The starting design is a 122-residue nanobody against the very-short-patch-repair endonuclease from Eubacteriales.

Target sequence: MNENYNPNLKKNSQKLRRSMTKEEKRLWYDCLKVLPLTVKRQQIIGNYIVDFYCAQKKIVIELDGSQHYEEEGHIKDIKRDTFLNENGIRVLRYSNFDVNKNFIAVCDDIRKNLGLIND

Starting nanobody: DVQLVESGGGLVQPGGSLRLSCAASGFTVSSNPNGWFRQAPGKEREFIGAIRAGSDSTFYAVSVKGRFTISRDNSKNTLYLQMNSLRPEDTAVYYCAASIMYPFSDLVQIYWGQGTLVTVSS

In silico complex, binder last:
């Protein structure tokens, strides 16, 4: 995936890494960081910033919370989702509620989609 | 079963107006991102505008900003595109689209309507 250089996106990506929400921290430190696949935080793809990205599988993993992400390139909308899909990138999206209340199920679903467990 | 059905296309003179409708079933238009795209003959599909879930805010491609307006009617589960000051370059098949997340679904799914043709010509 070719990324367009945009200094606002780079600045926003760095800011988001430093100010992760509670749910983002839980998902990152307790699930994604320890996987046997490389997952990047706040990755720039095209003109967008995605929450978590596994390039090996071309899978975006995101938290669909409305309260925290109105920064340029990060807002989740049909234009962004269509762009990702048309570039062969699959998107997994989970609510903050599910991370807080169904965390094990979220992590299992992620591992299944990454091909790390069967079914 | 998710379906999106566009209607309201037709022939209109430059400077005219049309209103497109997108009747949705199998999901709630207020709870999912949705919007409009168009495809002119021989060209790639072009983003027109979107309405965000939760906040009802809208945004538009530069080519249509100030002329096109997206709205929705939650009681009819229908998305609208009001097109004003139409130009010959607006001639295209117009599609509505939605991205839908199901709880513990594997993937965000993108659904498209069949399209409705808008022709702007003298």
């Amino acid at each position: 995936m070719n990324e367009n250089y945009n200094p606002n996106l780079k600045k926003n990506s760095q800011k988001l890494r430093r100010s992760m929400t509670k749910e983002e921290k839980r998902l990152w430190y307790d699930c994604l960081k320890v996987l046997p696949l490389t997952v990047k935080r706040q990755q720039i793809i095209g003109n967008y910033i995605v929450d978590f990205y596994c390039a090996q599988k071309k899978i975006v993993i995101e938290l669909d919370g409305s309260q925290h992400y109105e920064e340029e390139g990060h807002i989740k909308d049909i234009k962004r989702d269509t762009f990702l899909n048309e570039n062969g990138i699959r998107v997994l999206r989970y609510s903050n509620f599910d991370v807080n209340k169904n965390f094990i199920a979220v992590c299992d679903d992620i591992r299944k989609n990454l091909g790390l467990i069967n079914d | 079963d998710v379906q999106l059905v566009e209607s309201g296309g037709g022939l209109v003179q430059p400077g005219g107006s049309l209103r497109l409708s997108c009747a949705a079933s199998g999901f709630t238009v207020s709870s999912n991102p949705n919007g409009w795209f168009r495809q002119a003959p021989g060209k790639e599909r072009e983003f027109i505008g979107a309405i965000r879930a939760g906040s009802d805010s809208t945004f538009y491609a530069v080519s249509v900003k100030g002329r096109f307006t997206i709205s929705r009617d939650n009681s009819k589960n229908t998305l609208y595109l009001q097109m004003n000051s139409l130009r010959p370059e607006d001639t295209a098949v117009y599609y509505c689209a939605a991205s839908i997340m199901y709880p513990f679904s594997d993937l965000v799914q993108i659904y498209w309507g069949q399209g409705t043709l808008v022709t702007v010509s003298s």

All structures and binding effects here are predicted by computation, and none is measured. Residues are numbered sequentially along each chain, without an antibody scheme.

The nanobody covers a target helix and its neighbouring strand. Framework residues F37, F47 and W112 rest on the helix at target I78, K79 and T82, while CDR1 and CDR2 reach the preceding loop. CDR3 spans helix and strand, with binder S99 hydrogen-bonding to target D81 and binder V108 pairing its backbone with target V91.

## Design 1: P33->T and F104->G

If the binder is edited by P33->T and F104->G, it is predicted to bind less strongly. In the parent sequence (the best so far), CDR1's P33 lies against target D77 and I78, and CDR3's F104 grazes target D109. The variant cannot be placed reliably. Losing proline and adding glycine may loosen both loops, but neither substitution can be blamed alone.

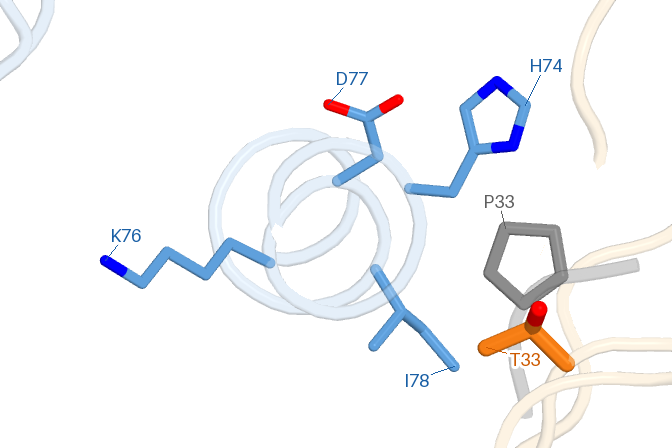
P33->T near target K76, D77 and I78, with the old side chain gray, the new one orange and target residues blue. These views use one predicted model apiece and draw its polar contacts as dashes; the text follows the consensus of the predictions, so the two can differ.

## Design 2: N34->V and A97->Y

On this prediction, N34->V with A97->Y would make binding much weaker. CDR1's N34 brushes target I78, and CDR3's A97 sits against it. No dependable pose emerges afterwards. Tyrosine may be too large for alanine's space, though the valine could also contribute.

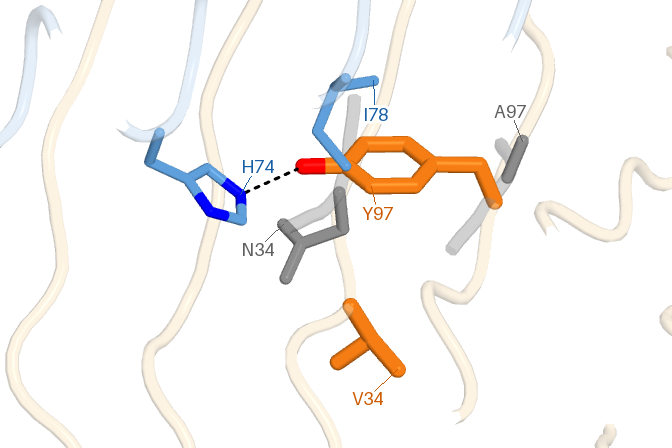
A97->Y and N34->V with target H74 and I78.

## Design 3: R52->N

With R52->N, the modelled binder holds the target more loosely. This CDR2 position touches target I75 with either side chain. Elsewhere, binder P33 and F37 lose target I78, and binder F59 loses target D77. These losses may outweigh the gains, which include a salt bridge from binder R45 to target E86.

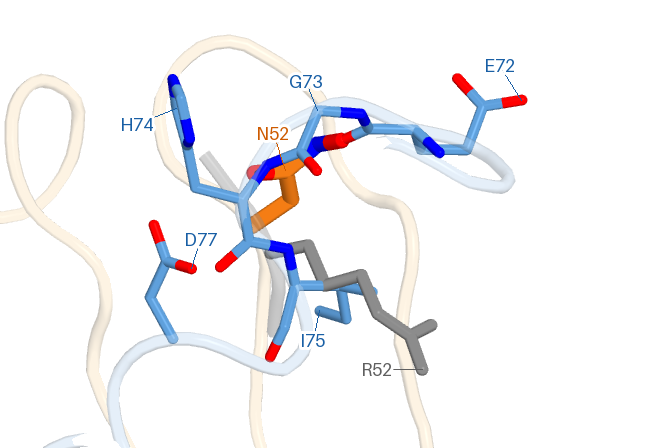
R52->N with target H74, I75 and D77.

## Design 4: S99->G and S105->R

Should the binder carry S99->G and S105->R, both in CDR3, its predicted affinity falls sharply. Glycine lacks the hydroxyl that S99 offers target D81, and arginine adds bulk where S105 only skims target D109. Either could matter, and the variant's pose is too uncertain to say.

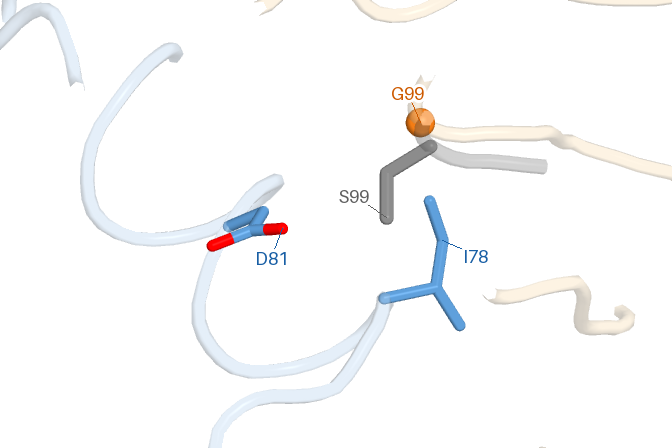
S99->G with target I78 and D81.

## Design 5: L107->I

The L107->I variant is expected to engage the target about as strongly as the parent sequence. In CDR3, leucine contacts target R90 and L92, whereas isoleucine keeps only L92. A salt bridge also appears between binder R45 and target E86. Either hydrophobic shape seems acceptable, and the substitution is not kept.

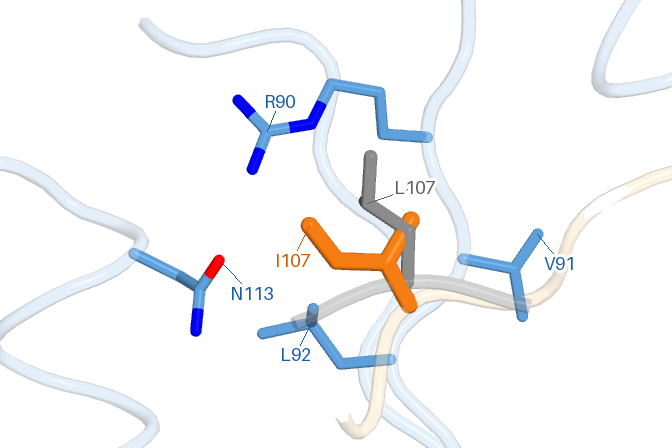
L107->I with target R90, V91, L92 and N113.

## Design 6: D106->S and V108->T

If CDR3 is edited by D106->S and V108->T, the binder is predicted to bind about as strongly as before. Binder D106 sits near another negative charge, target D109. Serine removes that pairing, hydrogen-bonds to the backbone of target R93 and touches target Y94. Threonine preserves valine's contacts with target V91 and R93, adding a hydrogen bond to the V91 backbone.

These apparently helpful contacts do not explain the flat result, though the substitutions may offset each other. The starting design remains the parent sequence.

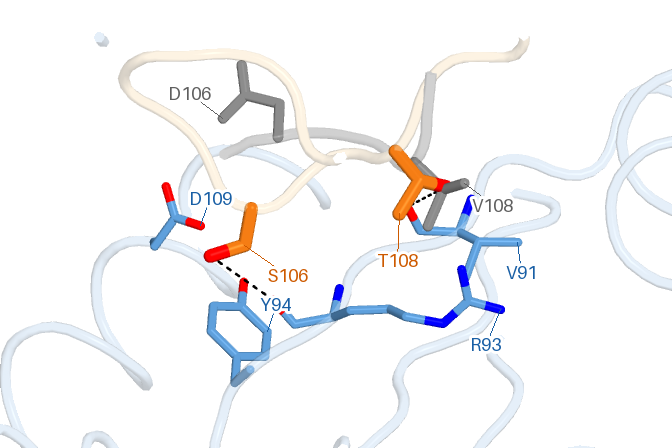
D106->S and V108->T with target V91, R93, Y94 and D109, the old binder superimposed on the new pose.

## Design 7: M101->Y and I110->N

By this calculation, M101->Y with I110->N would make binding far weaker. In CDR3, M101 leans on target R93, and I110 covers target I78, D81 and N85. The variant has no trustworthy pose. Polar asparagine may cover the helix poorly, or rigid tyrosine may fit less well than flexible methionine.

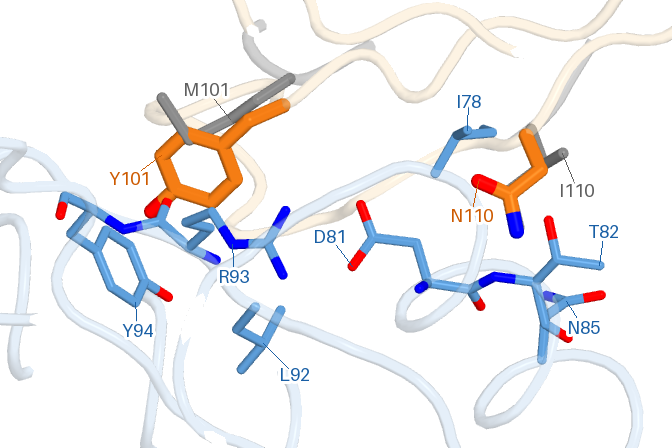
I110->N and M101->Y superimposed on the earlier pose, with target I78, D81, N85 and R93.

## Design 8: D106->G

With D106->G alone, the binder is predicted to hold the target far more tightly. The acid beside target D109 is gone, and the glycine backbone hydrogen-bonds both to D109 and to the backbone of target R93. Binder S105 gains its own hydrogen bond to target D109.

Relief of charge repulsion probably helps, and glycine's flexibility may let the loop settle against the strand. This becomes the parent sequence.

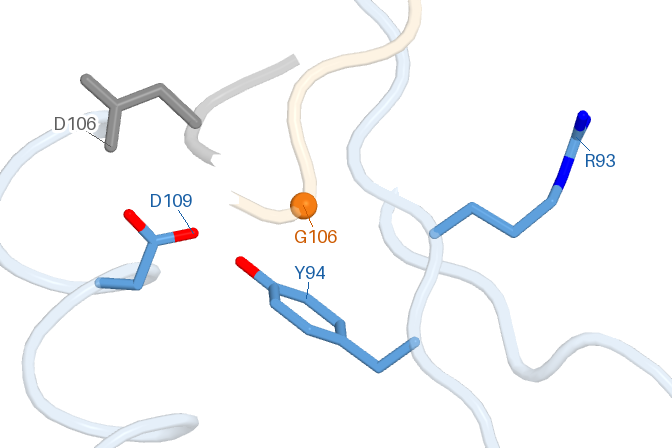
D106->G with target R93, Y94 and D109, the old binder superimposed on the new pose.

## Design 9: V108->W

Should the binder carry V108->W, its computed affinity falls. Tryptophan retains the backbone bond to target V91 and the contact with target R93, but no longer nestles against V91. Its large ring probably fits this strand less well than compact valine.

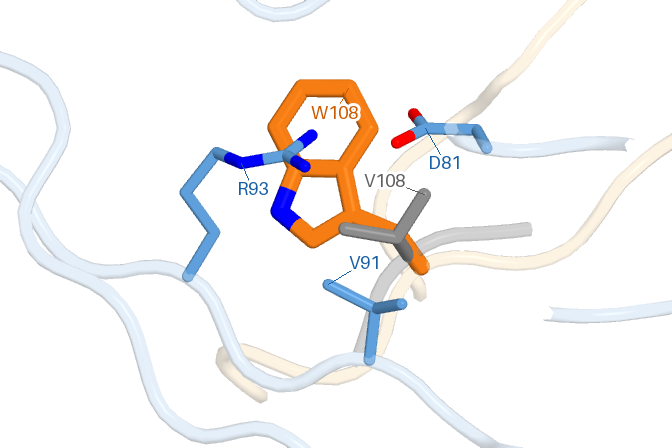
V108->W with target D81, V91 and R93.

## Design 10: S99->R

The S99->R variant is predicted to engage the target about as strongly as the parent sequence. Arginine replaces serine's hydrogen bond to target D81 with salt bridges to target D77 and D81, and touches target I78. However, it approaches the positive target R93, while binder S105 loses its bond to target D109 and binder I110 leaves target D81. Gains and costs appear to cancel, and serine stays.

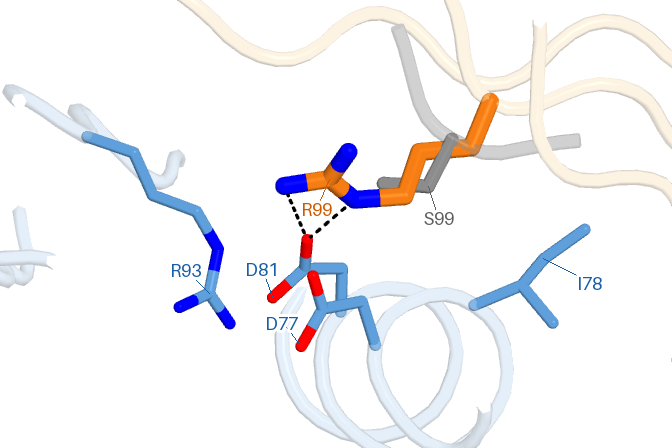
S99->R with target D77, I78, D81 and R93.

## Design 11: V108->D

If the binder is edited by V108->D, it is expected to bind much less strongly. Aspartate makes no lasting contact, the backbone bond to target V91 disappears, and the pose shifts. Binder S105 and G106 lose their hydrogen bonds to the target too. New contacts, from binder M101 to target V91 and from binder F104 to target Y94 and A105, do not compensate. Burying a charge in valine's place is probably too costly.

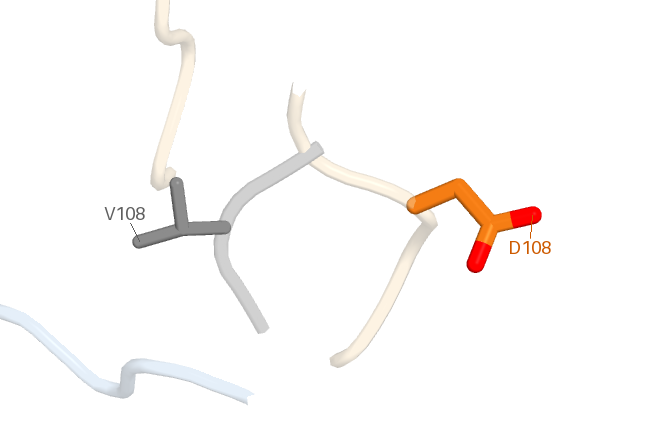
V108->D, with the old binder superimposed on the new pose and no target residue near enough to draw.

## Design 12: R52->K and G106->R

On this prediction, R52->K with G106->R would weaken binding. Lysine scarcely reaches target I75, on which binder R52 rests. Binder R106 keeps the backbone bond to target R93, lies along target R93 and Y94, and forms a salt bridge with target D98. Yet binder positions 105 and 106 both lose their bonds to target D109. Losses at either site could be responsible.

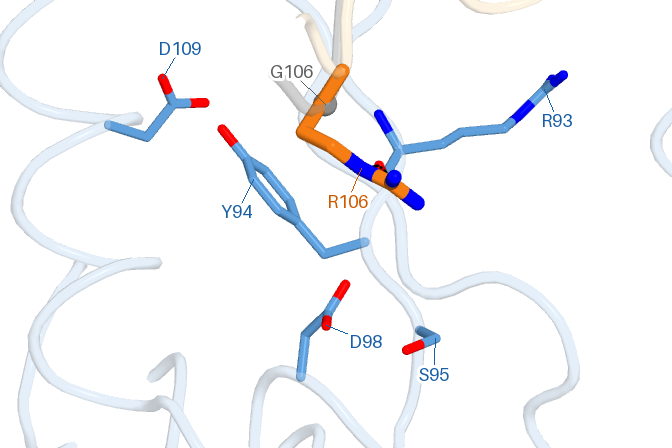
G106->R with target R93, Y94, D98 and D109.

## Design 13: F59->R and G106->F

With F59->R and G106->F, the modelled binder holds the target much as the parent sequence does. In CDR2, arginine trades ring contacts with target D77 and K79 for a salt bridge to D77. Binder F106 retains the backbone bond to target R93 and spreads over target R93, Y94, D98 and D109. Binder A50 and I110 also gain contacts. Together these may offset the lost hydrogen bonds to target D109. Neither substitution is kept.

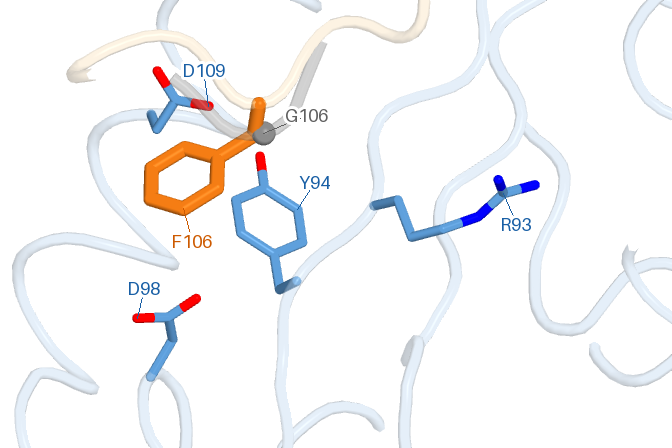
G106->F with target R93, Y94, D98 and D109.

## Design 14: F59->Y

Should the binder carry F59->Y, its predicted affinity holds roughly steady. Tyrosine stays against target K79 but gives up target D77. The added hydroxyl seems to offer nothing, and the parent sequence is unchanged.

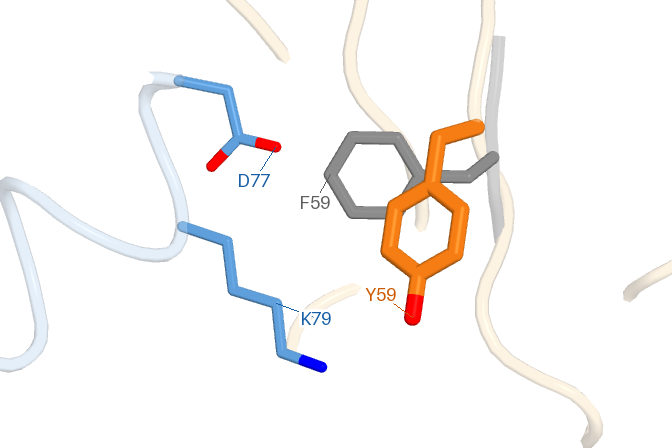
F59->Y with target D77 and K79.

## Design 15: P33->M and F104->G

The variant with P33->M and F104->G is predicted to engage the target more strongly than the parent sequence. Methionine contacts target K76 and D77, where proline meets D77 and I78. Binder F104 has no persistent contact in this parent, and glycine just brushes target D109.

Design 1 also contains F104->G, so it is tempting to credit methionine's reach. The parent sequences differ, however, and neither substitution is tested alone. Both are carried forward.

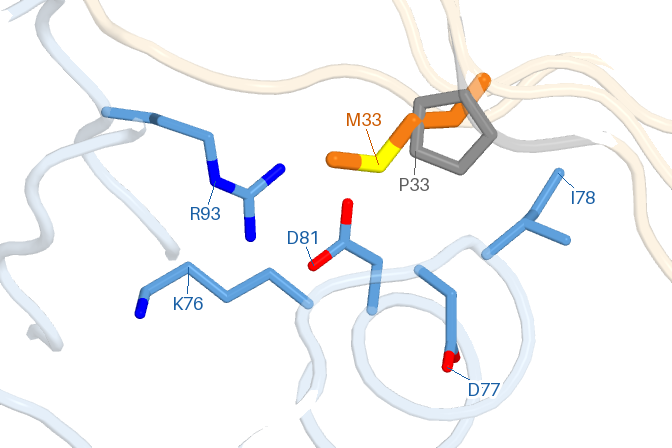
P33->M with target K76, D77 and I78.

## What this target wants

Design 15 is the best overall. It carries P33->M, F104->G and D106->G, and is predicted to bind far more strongly than the start, with a confidently modelled interface.

Final sequence: DVQLVESGGGLVQPGGSLRLSCAASGFTVSSNMNGWFRQAPGKEREFIGAIRAGSDSTFYAVSVKGRFTISRDNSKNTLYLQMNSLRPEDTAVYYCAASIMYPGSGLVQIYWGQGTLVTVSS

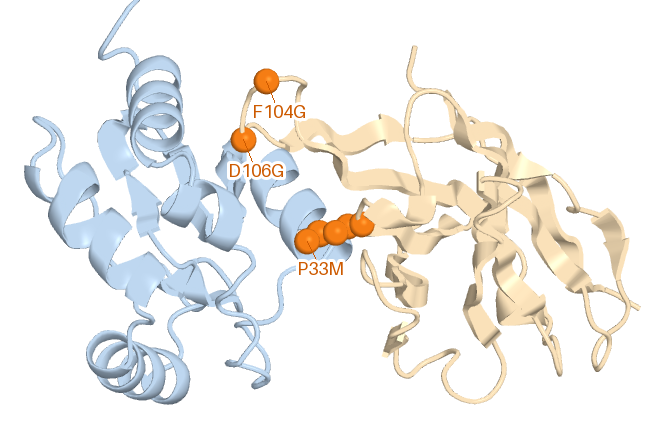
The final complex, with the target pale blue, the binder pale orange and side chains that differ from the start as orange spheres.

The predictions favor a CDR3 whose backbone pairs with the target strand, binder 108 with target V91 and binder 106 with target R93. Compact valine suits 108, and leucine or isoleucine suits 107. Glycine at 106 gives the clearest gain, joining binder S105 in bonding to target D109, although phenylalanine is tolerated alongside F59->R.

Over the helix and its preceding loop, the favored binder keeps aromatic F37, F47 and W112, hydrophobic I110, and R45 opposite target E86. Binder 99 can meet target D81 with serine or arginine, 59 accepts phenylalanine or tyrosine, and M33 does well paired with G104.

The predictions disfavor aspartate at binder 106 or 108, tryptophan at 108 and asparagine at 52. Paired substitutions also suggest caution, less conclusively, about bulk at binder 97, glycine at 99 and a polar side chain at 110.